# Tuning a minibinder against a Micromonospora DUF3168 protein

The target is a DUF3168 domain-containing protein from Micromonospora.

Target sequence: MGSSIPAALDYLAREIPLLEPVREASVAVSDGWPTQRSDRMIAIGVLPEDEDTSVVVSYAELSRQEYEDVEVPCIVVVRCGGSTATADARRGAYALIDAIQELVRSDRRFGGAIEPGLPARIVRSAVSQTADVRQAGEGRVCEVRFTLAWRHRG

Starting binder: MNEEARRQREAMRATLRDRFGDEVLRLTGRELRAFLSEHAAEFTEDQLFVGEMMAMIQAWASGEPPR

Structure prediction before any mutation:
């Protein structure tokens, strides 16, 4: 069974930067943990202590059909300043999440990288809003951790 | 690529240990973020970025719920 992971990660890394909200806001998209500062970023495949892009994979066999279950942990971070920074950062972060969700809903096969047993979807998310430590306490940060998941038929 | 990210985090860990002692390396994601905010003037912007990244990683690893 060929893995869906290499081509699916390539698809995400290629297509997410092309989404209109991502391009218009000059969002830094990284394959794995980012190395450069940005006010708006999306990191694909991020796990603790990992050197490269990381995903969680498990395999299942049902009725002699092999399945690859993949989870790709991701994070969106948006930083804003100004008197409405908390709401602005939240709005910006969820605009990016919505665009990613629309992408994966619109192309179940990730351009042919996936043969869906279950199509890609966001299976869990968590939001945190905090002060931006870099802006003398005036900036705000919205951090959304989410997981993309799919089942690939091998 | 991610080797650079790891080097950045290792360098920041060394800085934190040298300046504040080993106990700072045991802070949780929330505690580390609060510590960095409290001491922000003592770090460069690049160091604060790496520190925030470390805090995010620790929160994810520990399964800390969002606030």
């Amino acid at each position: 069974m060929g893995s869906s992971i290499p081509a699916a990660l390539d698809y995400l890394a290629r297509e997410i930067p092309l989404l209109e909200p991502v391009r218009e806001a000059s969002v830094a998209v990284s394959d794995g943990w980012p190395t450069q500062r940005s006010d708006r970023m999306i990191a694909i495949g991020v796990l603790p202590e990992d050197e490269d892009t990381s995903v969680v994979v498990s395999y299942a066999e049902l009725s002699r059909q092999e399945y690859e279950d993949v989870e790709v942990p991701c994070i969106v971070v948006v930083r804003c300043g100004g008197s409405t920074a908390t709401a602005d950062a939240r709005r910006g972060a969820y605009a990016l999440i919505d665009a990613i969700q629309e992408l994966v809903r619109s192309d179940r096969r990730f351009g042919g990288a996936i043969e869906p047993g279950l199509p890609a979807r966001i299976v869990r998310s968590a939001v945190s809003q905090t002060a931006d430590v870099r802006q003398a306490g005036e900036g705000r940060v919205c951090e959304v951790r989410f997981t993309l998941a799919w089942r690939h038929r091998g | 690529m991610n080797e650079e990210a790891r080097r950045q985090r290792e360098a920041m860990r060394a800085t934190l240990r040298d300046r504040f002692g080993d106990e700072v390396l045991r802070l949780t994601g929330r505690e580390l973020r609060a510590f960095l905010s409290e001491h922000a003037a003592e770090f460069t912007e690049d160091q604060l970025f790496v520190g925030e990244m470390m805090a995010m990683i620790q929160a994810w690893a520990s399964g800390e719920p969002p606030r």

The structures were computed, and every verdict on binding is a prediction from a modelled interface rather than a measurement.

## The target's Trp33–Arg37 loop

Step 1 made p.Glu3His + p.Phe49Leu in the binder. Glu3, in helix 1, had no lasting contact, while Phe49, in helix 4, lay against the target's Pro34, Thr35, Gln36, Arg37 and Met41. Predicted binding was weaker, and the parent sequence stayed. The variant could not be placed reliably on the target. Leucine may cover that broad patch less well than an aromatic ring, though the accompanying change could also have mattered.

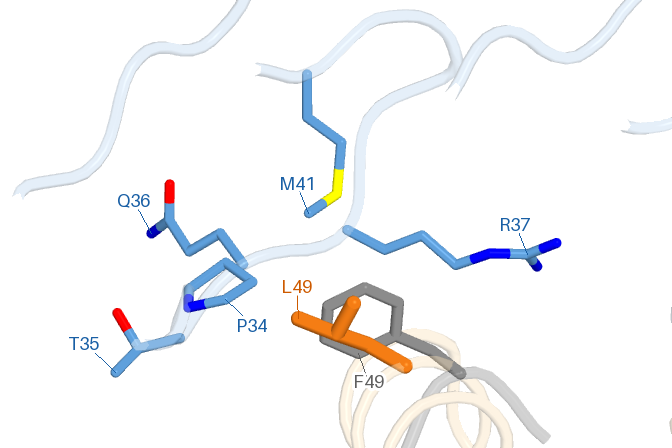
The p.Phe49Leu change beside target Pro34 to Arg37 and Met41, with the old side chain gray, the new one orange and target residues blue. Dashes in these pictures mark polar contacts in a single prediction; only those that persist from model to model count as bonds in the text.

Step 2 tried p.Ala5Ile + p.Gln8Ser in helix 1. Ala5 had touched target Trp33, and Gln8 had rested on target Thr35 and hydrogen-bonded to its backbone. The pair was predicted to be harmful and was dropped. No dependable bound arrangement emerged. Serine may be too short to reach that backbone, or the branched isoleucine may fit poorly where alanine sat.

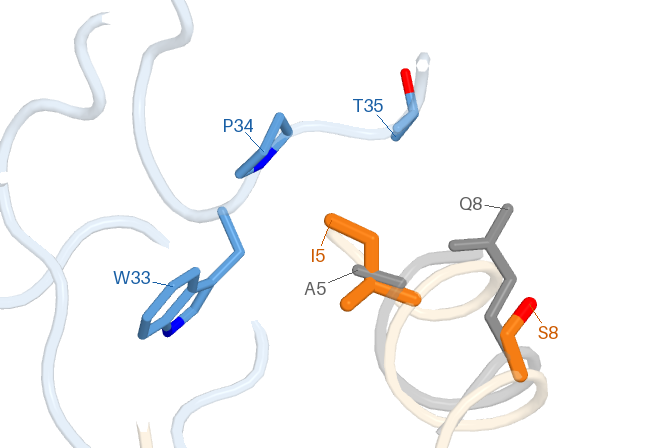
The p.Ala5Ile and p.Gln8Ser changes near target Trp33, Pro34 and Thr35.

## Helix 4, the binder's tail and the target's strands

Step 3 combined p.Arg6Glu + p.Pro66Gly. Arg6 had no regular partner, and Pro66, in the tail, leaned on target Ser128. These changes were predicted to be harmless but brought no gain, so the parent sequence stood. Glu6 also found no partner, Gly66 only grazed target Ser128 and Arg145, and binder Trp60 picked up target Val46. The proline's contact apparently mattered little.

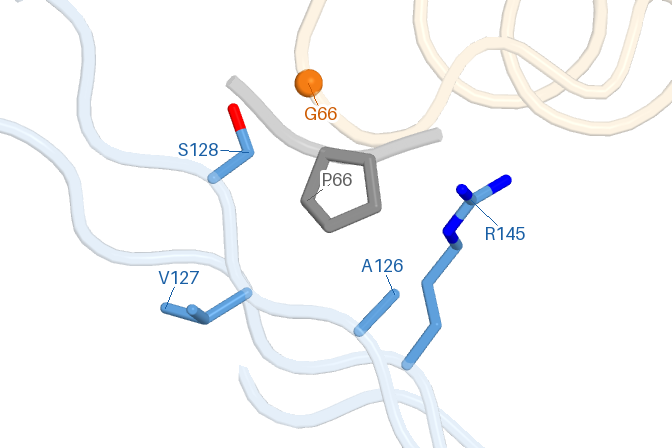
The p.Pro66Gly change near target Ala126, Val127, Ser128 and Arg145.

Step 4 introduced p.Met56Arg + p.Trp60His + p.Pro66Val. Met56 had lain against target Val77 and Glu143, Trp60 against target Pro48, Pro73 and Arg145, and Pro66 against target Ser128. The modelled interaction got much stronger, and this became the parent sequence.

Arg56 kept methionine's neighbors and added a salt bridge to Glu143. His60 settled among target Pro73, Ile75, Arg145 and Phe146, hydrogen-bonding to the backbone of target Cys74 and Phe146, while Val66 made no persistent contact. Elsewhere, binder Asn2 and Ala5 reached target Asp52 and Glu51, respectively, and binder Glu52 lost a salt bridge to target Arg79. Arginine offers a long hydrocarbon stem with a charged tip, and histidine's compact ring can both donate and accept hydrogen bonds. Both plausibly suited this partly polar surface, but their contributions were not separated.

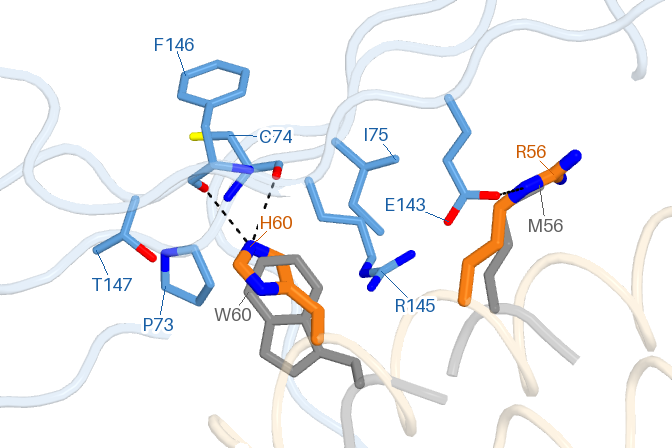
The p.Trp60His and p.Met56Arg changes among target Pro73, Cys74, Ile75, Glu143, Arg145, Phe146 and Thr147.

## The target's Arg134, Glu143 and nearby loops

Step 5 applied p.Leu48Lys + p.Glu52Asp to helix 4. Leu48 had pressed against target Arg134, and Glu52 against target Val133, close to the like-charged target Asp132. The variant was a far poorer predicted binder and was discarded. Its position on the target was uncertain. Lysine would bring positive charge next to an arginine, and the shorter aspartate might lose the valine contact, so either could have been responsible.

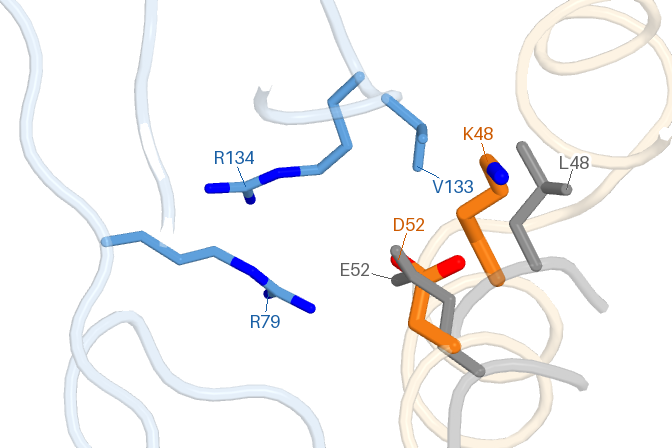
The p.Glu52Asp and p.Leu48Lys changes near target Arg79, Val133 and Arg134.

In step 6 the changes were p.Gln8Met + p.Arg56His. Gln8 had been hydrogen-bonded to the backbone of target Thr35, and Arg56 had touched target Val77 and paired with target Glu143. Predicted binding was much weaker, leaving the parent sequence in place. The model gave no trustworthy complex. Methionine cannot reproduce glutamine's hydrogen bonding, and histidine is shorter than arginine and usually neutral, so both polar links were probably compromised.

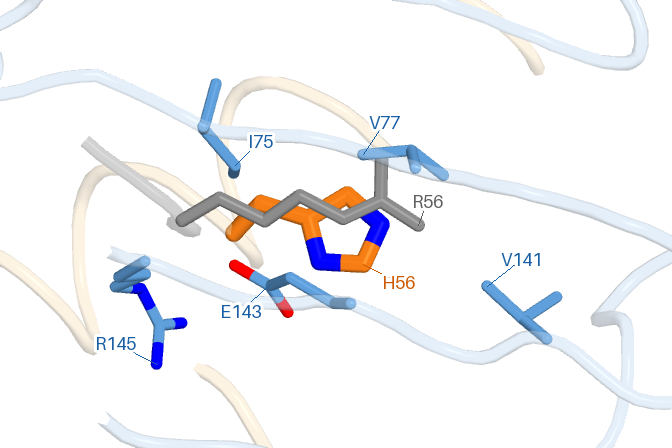
The p.Arg56His change near target Ile75, Val77, Val141, Glu143 and Arg145.

Step 7 brought together p.Met1Gly + p.Arg6Ser + p.Glu45Arg. Met1 had only brushed target Asp52, Arg6 had touched target Glu51, and Glu45, in helix 4, had met target Arg37 and formed a salt bridge with target Arg134. The set was predicted to be severely damaging and was not kept. Arg45 sat beside the similarly charged Arg37 with the salt bridge gone, Ser6 had no stable contact, and Gly1 skimmed target Trp33 and Thr35. The binder shifted, and its Asn2 lost hold of target Glu51 and Asp52. Charge repulsion is a likely contributor, alongside the loosened N-terminus.

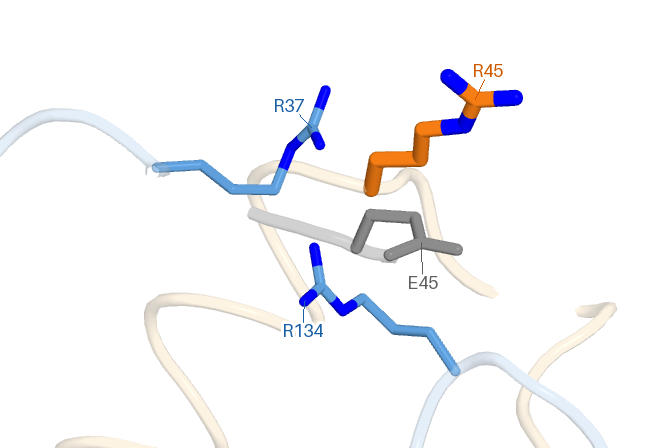
The p.Glu45Arg change near target Arg37 and Arg134.

Step 8 tested p.Arg56Tyr + p.Ala61Glu. Arg56 had held its contacts with target Val77 and Glu143, and Ala61, at the far end of helix 4, had sat against target Pro48. The modelled interaction got far weaker, and the parent sequence was retained. No convincing placement was found. Tyrosine, like histidine before it, would not supply arginine's charge, while glutamate would put bulk and charge against a nonpolar ring.

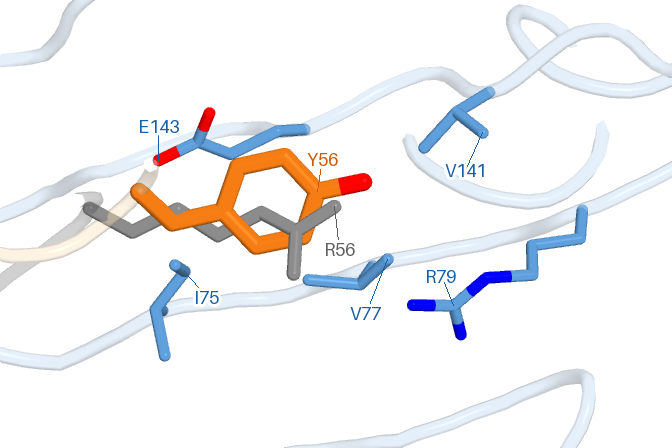
The p.Arg56Tyr change near target Ile75, Val77, Arg79, Val141 and Glu143.

Step 9 made p.Phe49Leu + p.Glu52Thr + p.Met54Ser, all in helix 4. Phe49 had covered target Pro34 to Arg37 and Met41, Glu52 had touched target Val133, and Met54 had lain on target Trp33. This was a much poorer predicted binder and went no further. The complex could not be modelled with confidence. Each replacement was smaller, suggesting lost packing, and leucine at 49 had again appeared in a setback, although never alone.

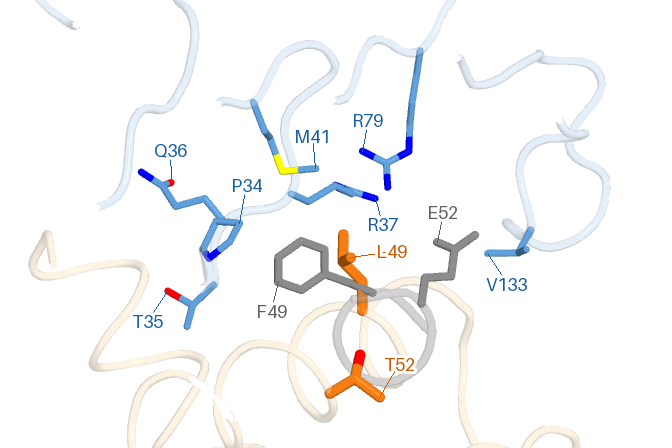
The p.Phe49Leu and p.Glu52Thr changes near target Pro34 to Arg37, Met41, Arg79 and Val133.

Step 10 paired p.Leu48Phe + p.Ala59Val. Leu48 had contacted target Arg134, and Ala59, further along helix 4, had scarcely reached target Arg145. The pair was predicted to be advantageous and entered the parent sequence. Phe48 spanned target Val133 and Arg134, Val59 rested against Arg145, and the backbone of binder Ala40 gained a hydrogen bond to Arg134, although binder Phe49 lost target Met41. Aromatic rings can lie favorably along arginine side chains, which may explain part of the gain.

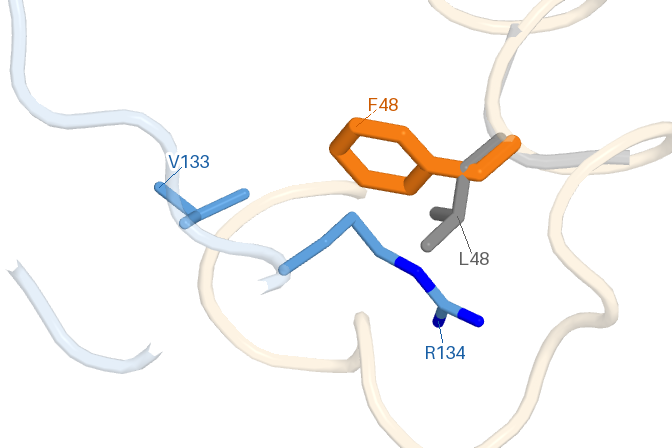
The p.Leu48Phe change beside target Val133 and Arg134.

## The binder's termini and central helix 4

Step 11 tried p.Asn2Pro + p.Gln8Tyr + p.Glu45Asp. Asn2, just before helix 1, had touched target Asp52, Gln8 had bonded to the backbone of target Thr35, and Glu45 had lain against target Arg37. Predicted binding was weaker, so the parent sequence did not change. Pro2 hardly reached Asp52, and Tyr8 touched Thr35 without the hydrogen bond. Asp45 stayed by Arg37 and formed a salt bridge with target Arg134, so the N-terminal losses seem the likelier cause.

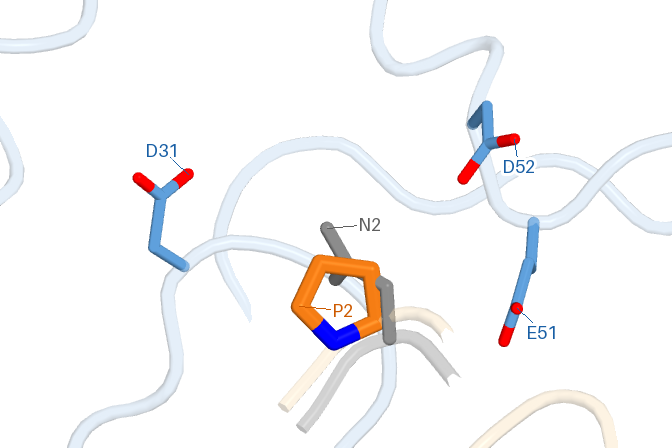
The p.Asn2Pro change near target Asp31, Glu51 and Asp52.

Step 12 introduced p.His60Phe + p.Arg67Trp. His60 had nestled among target Pro73, Ile75, Arg145 and Phe146, bonding to the backbone of target Cys74 and Phe146, whereas the terminal Arg67 had no fixed partner. The changes were predicted to be very harmful and were rejected. The binder found no reliable resting place. Phenylalanine keeps a ring but lacks histidine's nitrogens, so lost hydrogen bonds are the most natural explanation, though an effect of Trp67 was not excluded.

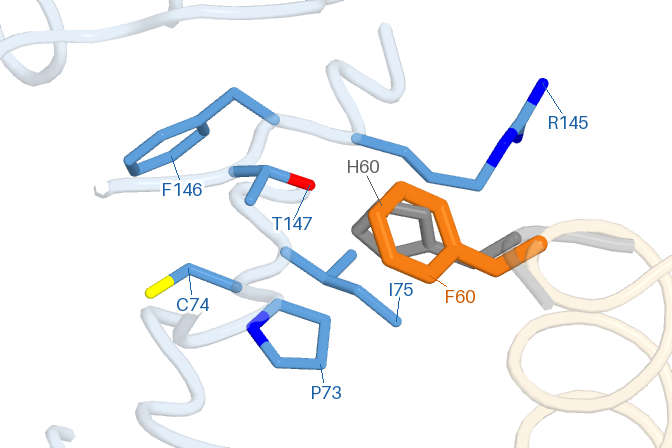
The p.His60Phe change among target Pro73, Cys74, Ile75, Arg145, Phe146 and Thr147.

Step 13 combined p.Arg6Lys + p.Met53Thr + p.Val59Ala. Arg6 had touched target Glu51, Met53 target Pro34 and Met41, and Val59 target Arg145. Predicted binding was essentially unchanged, and the parent sequence was kept. Lys6 still met Glu51, Thr53 lay against target Trp33 and Pro34, and the backbone of Ala59 hydrogen-bonded to Arg145. That alanine could return at no evident cost hints that Phe48 mattered more in step 10, although the other changes could have masked a loss.

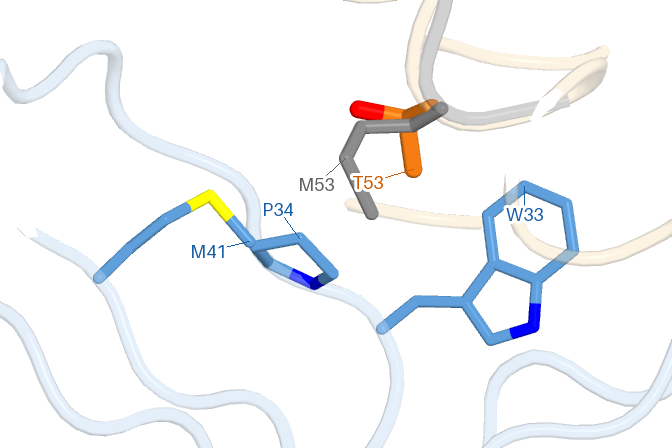
The p.Met53Thr change near target Trp33, Pro34 and Met41.

Step 14 applied p.Glu4Ser + p.Ile57Val + p.Arg67Glu. Glu4 had leaned on target Thr35, Ile57 had sat among target Trp33, Val46, Leu47 and Pro48, and Arg67 had been free. The set was predicted to be tolerated, with no advantage, and was not adopted. Val57 kept all of isoleucine's partners, Ser4 only grazed Thr35, and Glu67 remained free. The hydrophobic patch apparently accepted a slightly smaller branched side chain.

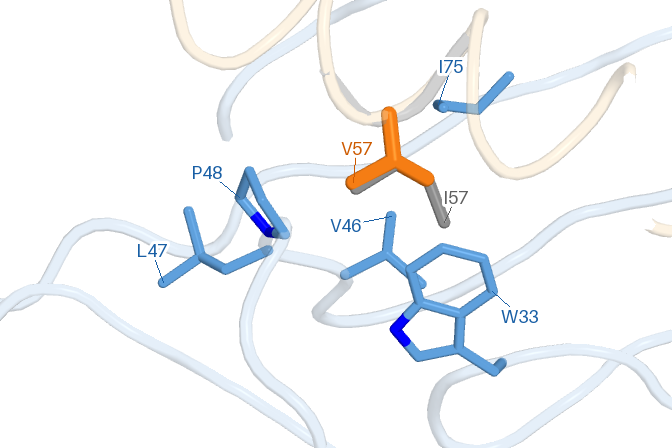
The p.Ile57Val change among target Trp33, Val46, Leu47, Pro48 and Ile75.

## Helix 1 and the target's Trp33, Thr35 and Pro48

Step 15 made p.Glu4Ile + p.Gln58Met. Glu4 had contacted target Thr35, and Gln58, in helix 4, had only just reached target Pro48. The modelled interaction got stronger, and both changes joined the parent sequence. Ile4 lay against Thr35, and Met58 made fuller contact with Pro48. Nonpolar side chains probably suited the threonine's methyl group and the proline's ring better, though either change might account for the gain.

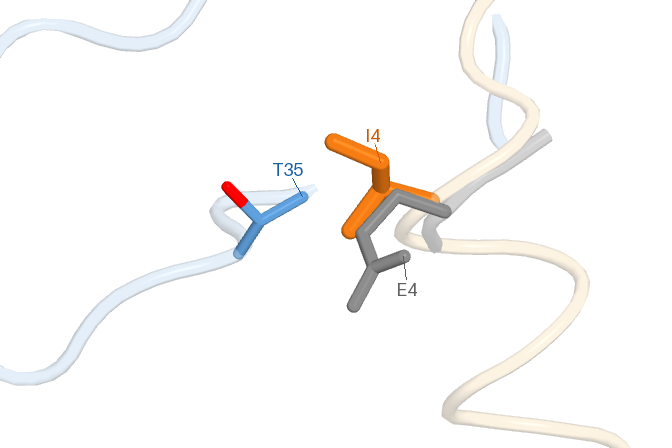
The p.Glu4Ile change beside target Thr35.

Step 16 tested p.Asn2Thr + p.Met53Ile. Asn2 had hydrogen-bonded to the backbone of target Trp33 and Glu51, and through its own backbone to target Asp52. Met53 had touched target Pro34 and Met41. The pair was predicted to be highly damaging, and the parent sequence stayed. Thr2 contacted and bonded only to Asp52, Ile53 met Trp33 and Pro34, and binder Met58 lost target Pro48. Since threonine at 53 had been tolerated with the same partners, the loss of asparagine's hydrogen bonds is the stronger suspect.

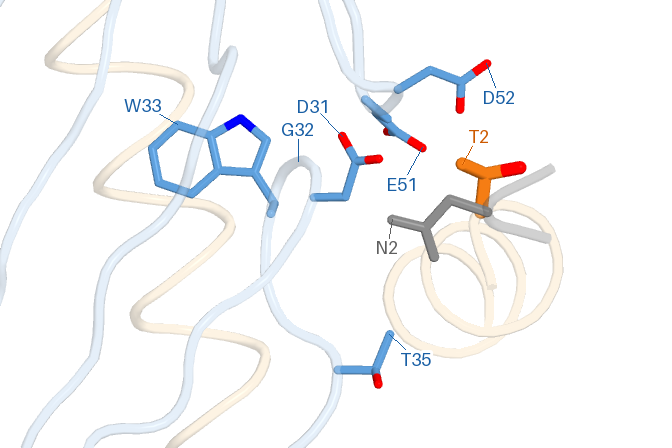
The p.Asn2Thr change near target Asp31, Gly32, Trp33, Thr35, Glu51 and Asp52.

Step 17 tried p.Ala5Met + p.Met54Ile. Ala5 had touched target Glu51, and Met54 target Trp33. Predicted binding was far weaker, and the changes were set aside. Met5 reached both Trp33 and Glu51, and Ile54 stayed on Trp33, but binder Ile4 and Gln8 both lost target Thr35. Extra bulk at position 5 may have levered helix 1 away from that loop, which would also fit the isoleucine result in step 2.

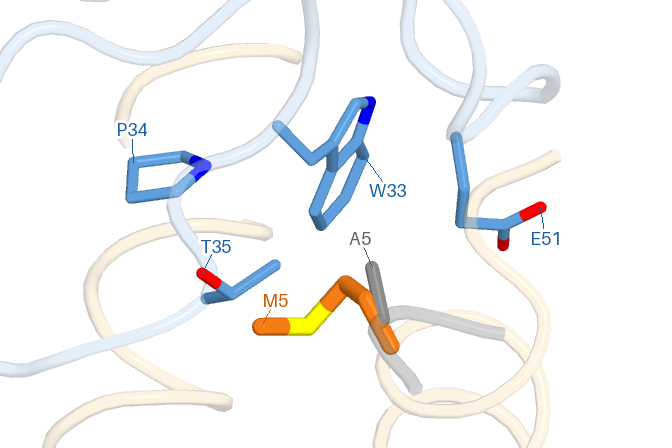
The p.Ala5Met change near target Trp33, Pro34, Thr35 and Glu51.

## What this target wants from a binder

The best design came from step 15 and carried p.Glu4Ile + p.Leu48Phe + p.Met56Arg + p.Gln58Met + p.Ala59Val + p.Trp60His + p.Pro66Val. It was a far better predicted binder than the start, with a confidently modelled interface.

Final binder: MNEIARRQREAMRATLRDRFGDEVLRLTGRELRAFLSEHAAEFTEDQFFVGEMMARIMVHASGEPVR

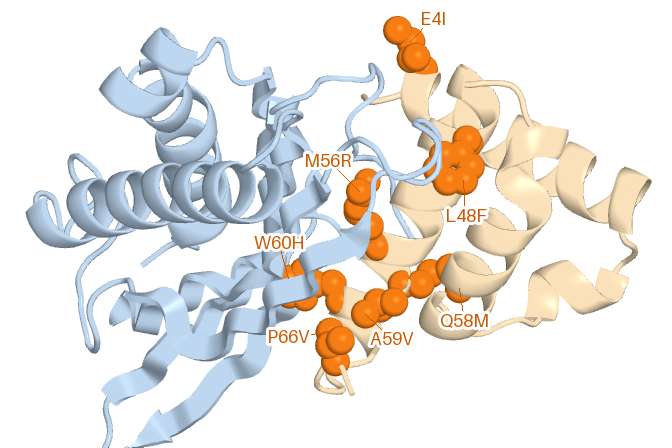
The whole final complex, with the target pale blue, the binder pale orange and side chains that differ from the start as orange spheres.

Because changes always came in groups, preferences at single positions are inferences. On helix 4, the predictions favor arginine at 56 facing target Glu143 and histidine at 60 bonding to the backbone of target Cys74 and Phe146. They favor aromatic rings at 48, against target Val133 and Arg134, and at 49, over target Pro34 to Arg37, with an acidic residue at 45 near the target's arginines. Nonpolar side chains at 54, 57, 58 and 61 suit the patch around target Trp33 and Pro48.

At the binder's N-terminus, the predictions favor Asn2 and Gln8 for hydrogen bonds to the target's backbone, a small residue at 5, and possibly a nonpolar one at 4. Binder positions 53 and 59 and the tail appeared to allow some freedom. The predictions argue against positive charge at 45 or 48, added bulk at 5, smaller side chains at 49 or 52, and replacements that give up the polar links made by positions 2, 8, 56 and 60.